Student: The target is immunity protein Imm1 from Lachnospiraceae, or possibly one domain of it: MIVKKALYDEWKSNINYGGIVQVTSWDEVEKLIYSLDGLKHTQVIFTDEEEDSLICIGGGNEGFYNVYITLDDNESFYDLVNPYGRNDKVLHLVTGGQLGDFEEEICVTIDMVLLAAKTFCMEGVVEEDLTWNYRK

The starting design is a 74-residue minibinder: MKIKLIDIPPYALSSVLFRLSHKPGVRPYIRVDEDGNIYVTVRVDGKEEVVARVPAKEAERITNRILNGFEVIE

Structure prediction before any mutation:
Amino acid sequence: MIVKKALYDEWKSNINYGGIVQVTSWDEVEKLIYSLDGLKHTQVIFTDEEEDSLICIGGGNEGFYNVYITLDDNESFYDLVNPYGRNDKVLHLVTGGQLGDFEEEICVTIDMVLLAAKTFCMEGVVEEDLTWNYRK
Amino acid sequence: MKIKLIDIPPYALSSVLFRLSHKPGVRPYIRVDEDGNIYVTVRVDGKEEVVARVPAKEAERITNRILNGFEVIE
């Protein structure tokens, strides 16, 4: 697995008690993803020690998530697309403790999250069987 | 790591701040200018640098709750 650590949040009121944990297996990654509930745990980042490549997974409220990957330390972004999502509809997700407006087309379900995260965490690339919007 | 100011999407703001907050000797905070641009700013050894921006147009997607857990300076 090419990722070595996870940065996770843990909100109590307006204070984030989250931190950094080392991850060594897919099971540990999967457990952190399933902990996202859009309330206490609203964002998890899986990355290497240098943090040049990462996947950021946010949300979890009502079964929706936002996922992005950067391979170049935020110079460009791959946003995971929900092919059934509408671009004229907005969902409200909590990511990193912040409520935001997300077009439905970038609000994905747990099955897409797990596919994207497994390929990135194991291989360090975007999952080619999913749809991504690239932005620079 | 590059030192150029980069534009980031609004949903990357908290992740950038959180990652910076765990670096030794780095204190991240938010600055907001008169036009509504949001800047991720760091203080290292008394020096202040802006490392990322959420452009004002995209910053409209962020509610007042963006202030949770982060220091904001105007």
């Amino acid at each position: 697995m090419i990722v070595k650590k996870a940065l996770y949040d843990e909100w109590k009121s307006n204070i984030n008690y989250g931190g950094i944990v080392q991850v060594t297996s897919w099971d540990e990654v999967e457990k952190l993803i399933y902990s996202l509930d859009g309330l206490k745990h609203t964002q998890v980042i899986f990355t290497d020690e240098e943090e040049d490549s990462l996947i950021c997974i946010g949300g979890g409220n009502e079964g929706f998530y936002n996922v992005y990957i950067t391979l170049d330390d935020n110079e460009s972004f791959y946003d995971l697309v929900n092919p059934y999502g509408r671009n004229d509809k907005v969902l409200h997700l909590v990511t990193g403790g912040q409520l935001g407006d997300f077009e439905e087309e970038i609000c994905v379900t747990i099955d897409m999250v797990l596919l994207a995260a497994k390929t990135f965490c194991m291989e360090g690339v975007v999952e080619e069987d999913l749809t991504w919007n690239y932005r620079k | 790591m590059k030192i150029k100011l980069i534009d980031i999407p609004p949903y990357a703001l908290s992740s950038v701040l959180f990652r910076l907050s765990h670096k030794p000797g780095v204190r991240p905070y938010i600055r907001v200018d008169e036009d509504g641009n949001i800047y991720v700013t760091v203080r290292v050894d008394g020096k202040e640098e802006v490392v990322a921006r959420v452009p004002a147009k995209e910053a409209e997607r962020i509610t007042n709750r963006i202030l949770n857990g982060f220091e904001v300076i105007e």

Where do they meet?

Tutor: The binder's first helix lies across target strands bearing Leu7, Ile45 and Tyr68. Its second helix and the following loop sit near target Leu99, Asp101 and Glu103. All structures and outcomes here are model predictions, so experiments might show otherwise.

Student: What happens with p.Lys23Asn and p.Asn68Gln in the binder?

Tutor: Predicted binding is weaker. Both are loop residues: Lys23 grazes target Glu51, and Asn68 rests on target Trp11. The variant has no reliable placement, and neither edit can be singled out.

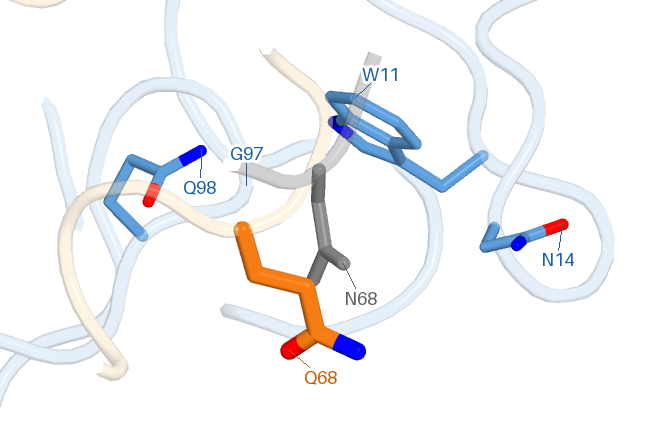
The p.Asn68Gln edit near target Trp11 and Asn14, with the old side chain gray, the new one orange and target residues blue. Only one of the repeated predictions is pictured each time, with dashes for its possible hydrogen bonds; the text follows the consensus of the predictions, so the two can differ.

Student: And p.Asp7Leu with p.Ala12Leu?

Tutor: The pair weakens predicted binding. Loop residue Asp7 brushes target Asn74 and Phe77, while Ala12, in the first helix, sits against target Tyr68. How the leucines would fit is uncertain.

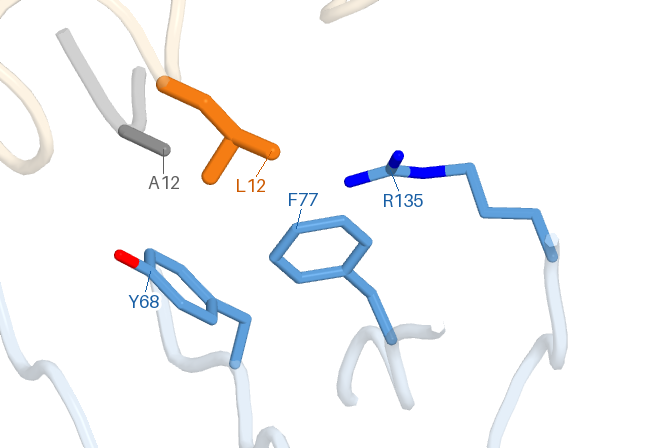
The p.Ala12Leu edit near target Tyr68 and Phe77.

Student: What about p.Ala12Val?

Tutor: Predicted binding is about the same. Valine keeps the contact with target Tyr68 and reaches target Phe77, so a little extra bulk seems tolerated. The starting design stays.

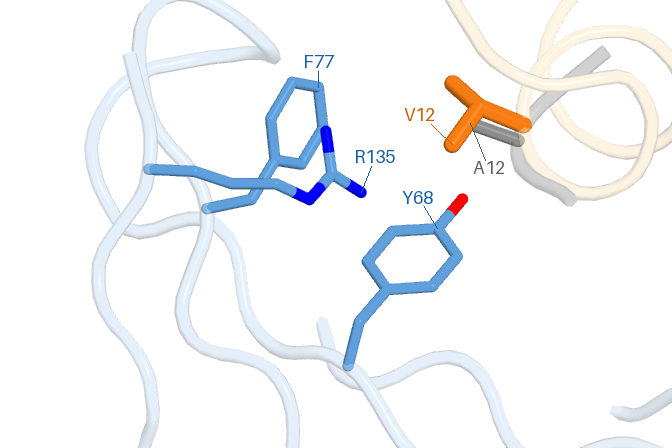
The p.Ala12Val edit with target Tyr68 and Phe77.

Student: How does p.Arg61Glu fare?

Tutor: It gives weaker predicted binding. Arg61, in the second helix, forms a salt bridge with target Glu103 and a backbone hydrogen bond with target Asp101. The new arrangement is unresolved, but those acids plausibly repel glutamate.

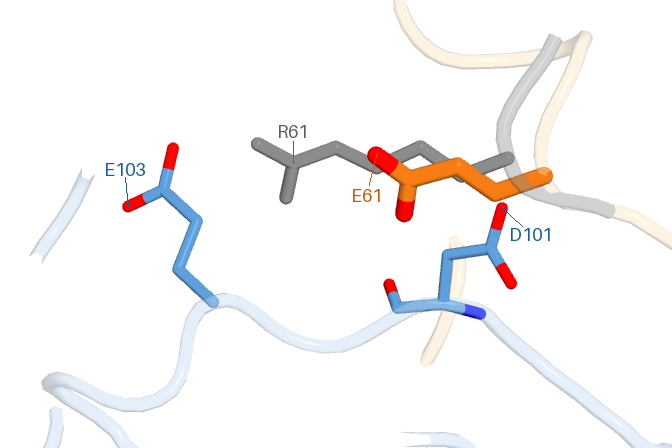
The p.Arg61Glu edit beside target Asp101 and Glu103.

Student: And p.Arg65Trp?

Tutor: Predicted binding hardly changes, so it is not kept. The loop arginine only skims target Leu99, and tryptophan only skims target Gln98.

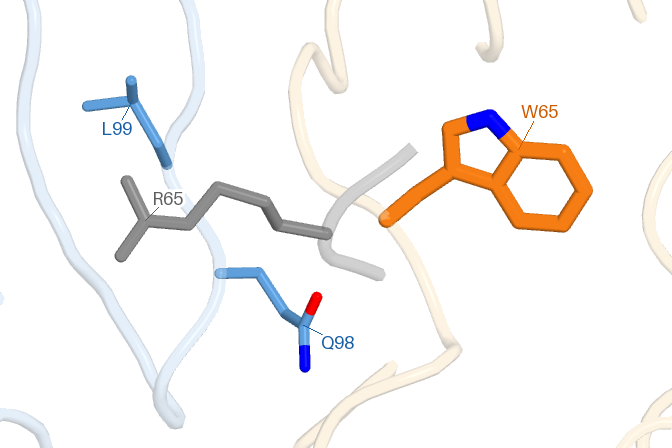
The p.Arg65Trp edit near target Gln98 and Leu99.

Student: What of p.Pro9Glu with p.Asn68Ser?

Tutor: Predicted binding weakens. These loop residues originally lean on aromatic rings, Pro9 on target Phe77 and Asn68 on target Trp11. The variant cannot be placed with confidence, and either edit could be responsible.

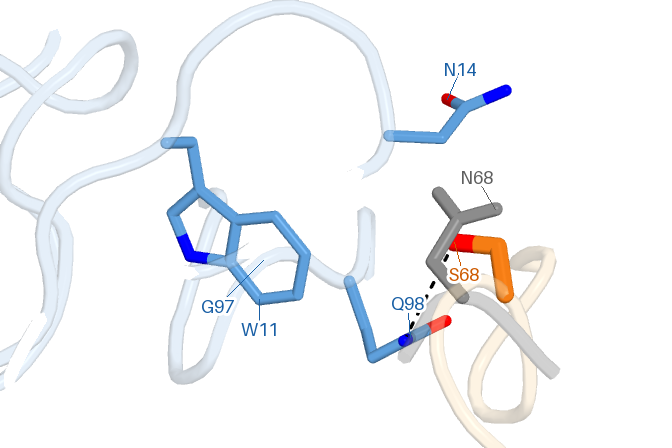
The p.Asn68Ser edit near target Trp11 and Asn14.

Student: What does p.Ala12Trp do?

Tutor: It makes predicted binding weaker. No dependable structure emerges, but a large indole may not fit where alanine meets target Tyr68.

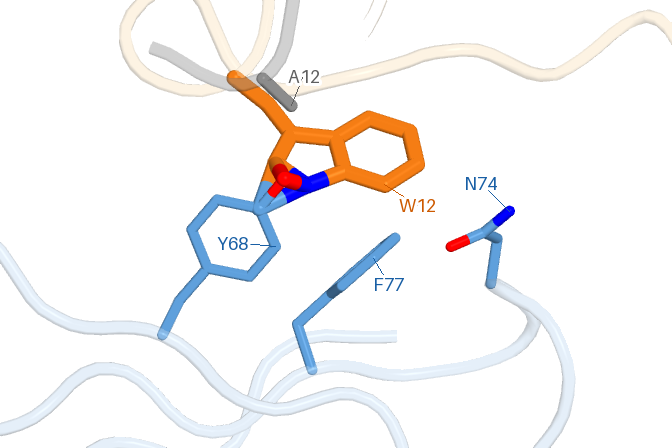
The p.Ala12Trp edit near target Tyr68, Asn74 and Phe77.

Student: And p.Ile8Leu with p.Arg19Tyr?

Tutor: Weaker binding is predicted, with the placement in doubt. Loop residue Ile8 contacts target Phe77. Arg19, in the first helix, lies along target Leu7, Ile45 and Leu54 and forms salt bridges with target Glu51 and Asp73. Tyrosine lacks that charge, though the edit at position 8 may also matter.

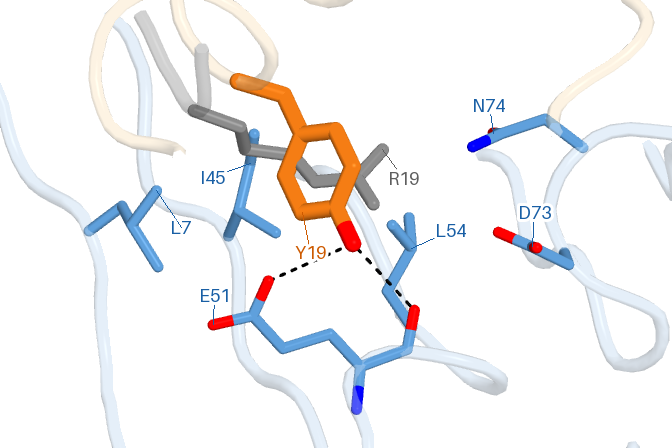
The p.Arg19Tyr edit among target Leu7, Ile45, Glu51, Leu54 and Asp73.

Student: How about p.Lys23Ala?

Tutor: Predicted binding comes out weaker, and the variant's position is uncertain. Lysine's faint contact with target Glu51 hardly explains this, although positive charge may help nearby. The starting design remains the best design so far.

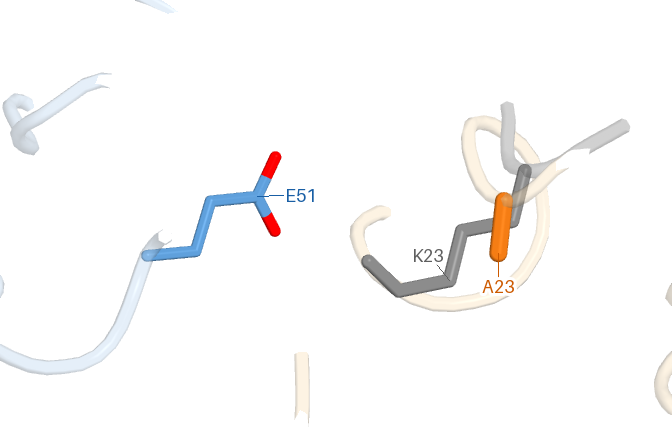
The p.Lys23Ala edit near target Glu51, with the variant laid onto the earlier design's pose.

Student: What happens with p.Thr63Arg?

Tutor: Predicted binding is stronger. The loop threonine scarcely reaches target Leu99. Arginine lies against it, hydrogen-bonds to target His92 and forms a salt bridge with target Asp101. Its length and charge appear to suit this patch, and the edit is kept.

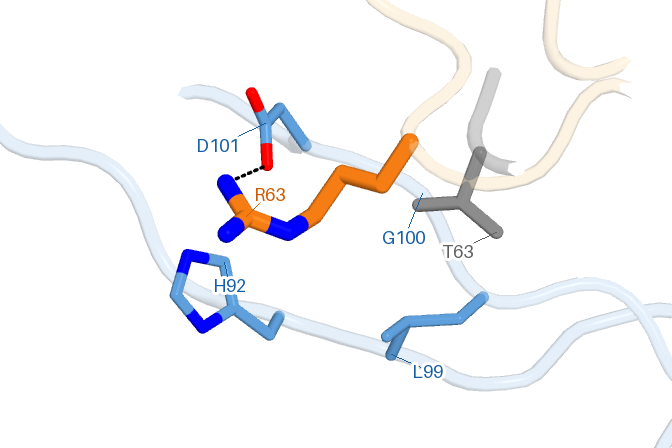
The p.Thr63Arg edit with target His92, Leu99 and Asp101.

Student: And p.Pro10Tyr on top of that?

Tutor: This strengthens predicted binding and is carried forward. Proline, at the start of the first helix, has no lasting target contact. Tyrosine packs against target Asp101 and Phe102 and hydrogen-bonds to the backbone of Asp101, so its ring probably covers unused surface. Binder Tyr11 also gains a hydrogen bond to target Arg135.

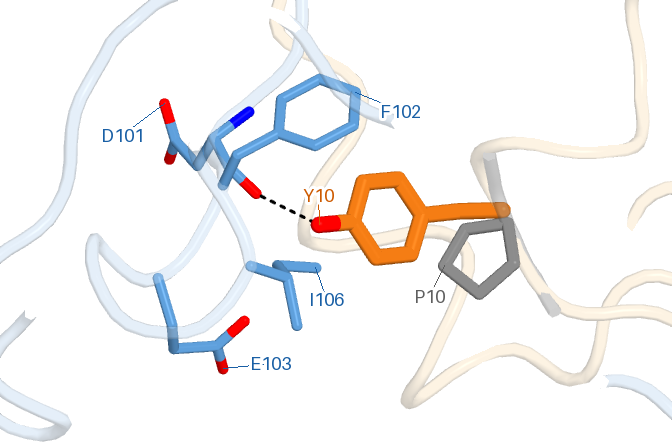
The p.Pro10Tyr edit beside target Asp101 and Phe102.

Student: What about p.Ser15Arg with p.Val16Ile?

Tutor: Together they give weaker predicted binding. In the first helix, Ser15 touches target Ile45 and hydrogen-bonds to target Tyr68. Arginine keeps both and reaches target Leu54, Cys56 and Asn74, while residue 16 stays peripheral. However, binder Ser14, Phe18 and Arg19 each lose contacts. Arginine may crowd its neighbors, but the edits are not separated.

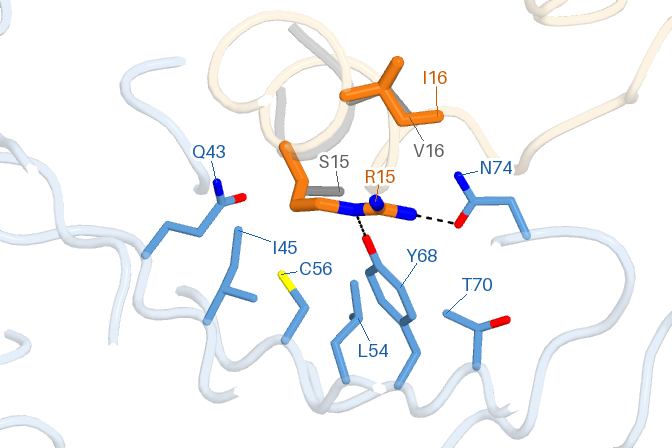
The p.Ser15Arg and p.Val16Ile edits near target Ile45, Leu54, Tyr68 and Asn74.

Student: And p.Tyr11Asn?

Tutor: Predicted binding is weaker. This helix tyrosine nestles among target Asn66, Tyr68, Asp79, Phe102 and Ile106, hydrogen-bonding to target Asp79 and Arg135. Asparagine bonds to Asn66 and still touches Tyr68 and Phe102, but seems too short to reach the rest.

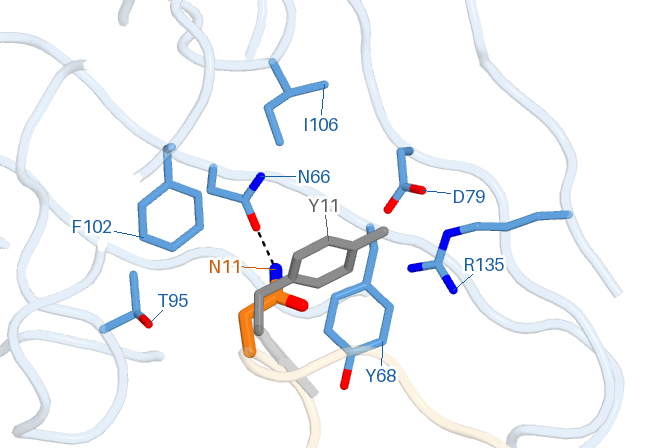
The p.Tyr11Asn edit among target Asn66, Tyr68, Asp79, Phe102 and Arg135.

Student: What does p.Ala12Leu do by itself?

Tutor: It weakens predicted binding. Leucine adds target Phe77 to alanine's contact with target Tyr68, but binder Pro9 loses Phe77, and binder Tyr11 loses packing on target Asn66 and Asp79. Taken with valine and tryptophan, this suggests room for only a small side chain.

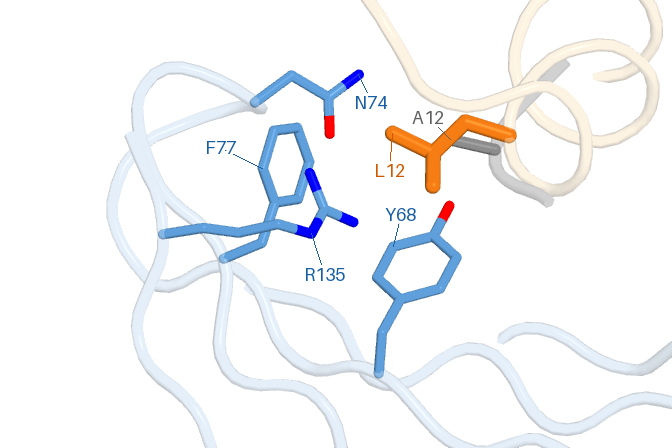
The p.Ala12Leu edit with target Tyr68 and Phe77.

Student: How does p.Ile62Gly fare?

Tutor: Predicted binding stays roughly level. The loop isoleucine rests on target Gln98, whereas glycine just brushes target Leu99. Binder Tyr10 loses contacts while binder Phe18, Arg19 and Arg61 gain some, perhaps balancing out. The best design so far keeps isoleucine.

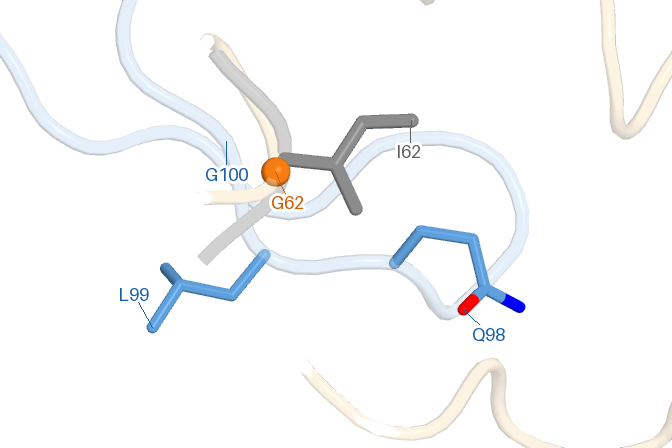
The p.Ile62Gly edit near target Gln98 and Leu99.

Student: And p.Phe18Met with p.His22Phe?

Tutor: Predicted binding is far stronger. Both sit in the first helix. Phe18 touches target Leu7 and Tyr8, and methionine extends this to target Asp9, Gln43 and Ile45. His22 touches target Ile20, and phenylalanine also covers target Leu7, Gly18 and Gly19.

A flexible chain may follow the surface better, while glycines leave room for a nonpolar ring to lie close. Binder Tyr10 loses its hold on target Asp101, yet the pair gives the best design so far. The credit cannot be divided between them.

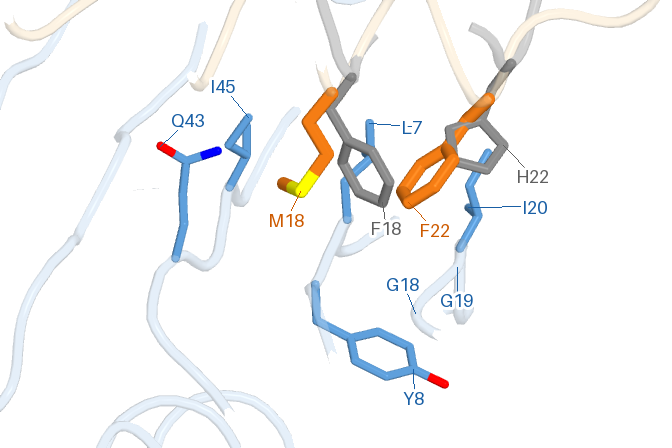
The p.Phe18Met and p.His22Phe edits with target Leu7, Tyr8, Gly19, Ile20 and Ile45.

Student: What about p.Arg19Met with p.Ile73Val?

Tutor: That variant has weaker predicted binding. Methionine keeps the packing on target Leu7, Ile45 and Leu54 but gives up the salt bridges to target Glu51 and Asp73. Binder loop residue 73 makes no persistent contact either way.

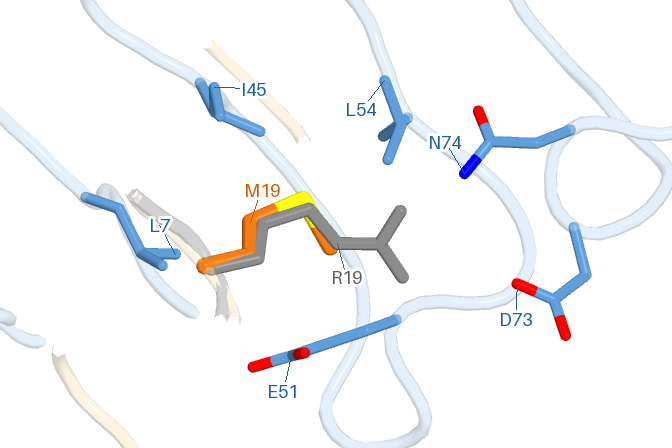
The p.Arg19Met edit among target Leu7, Ile45, Glu51, Leu54 and Asp73.

Student: And p.Arg19Met alone?

Tutor: Predicted binding is again weaker, so this edit suffices for a loss. The nonpolar packing survives, but arginine's salt bridges and its hydrogen bond to the backbone of target Glu51 disappear. Binder Lys23 pairs with Glu51 in both variants, apparently without compensating.

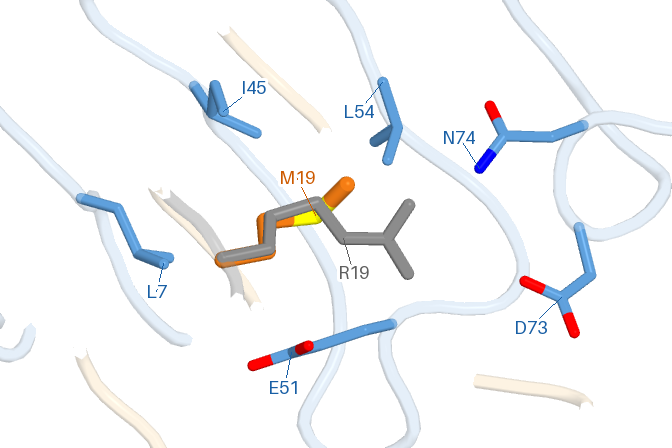
The lone p.Arg19Met edit near target Leu54, Glu51 and Asp73.

Student: Which design is best overall?

Tutor: The one carrying p.Pro10Tyr, p.Phe18Met, p.His22Phe and p.Thr63Arg. Its modelled interface is confident, and its predicted binding is far stronger than the starting design's: MKIKLIDIPYYALSSVLMRLSFKPGVRPYIRVDEDGNIYVTVRVDGKEEVVARVPAKEAERIRNRILNGFEVIE

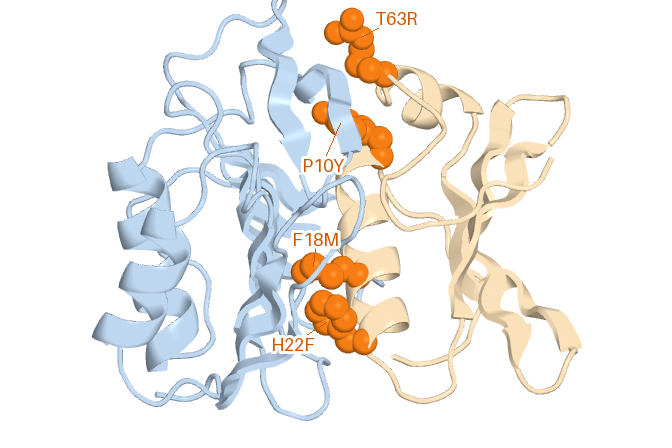
The final complex, with the target pale blue, the binder pale orange and side chains that differ from the start as orange spheres.

Student: So what does this target want from a binder?

Tutor: The predictions favor a closely fitting first helix. Binder Tyr10 supplies a ring against target Phe102, and binder Tyr11 combines aromatic packing with a hydrogen bond to target Asp79. Position 12 does best staying small, as alanine or valine. Binder Met18 and Phe22 together provide nonpolar cover around target Leu7 and Ile20.

They also favor long, positive side chains facing the target's acids: binder Arg19 at Glu51 and Asp73, binder Arg61 at Glu103, and binder Arg63 at Asp101. They argue against leucine or tryptophan at binder position 12, shrinking 11, removing the charge at 19 or 23, and reversing it at 61. Arginine at 15 is suspect too, though it appears only in a pair.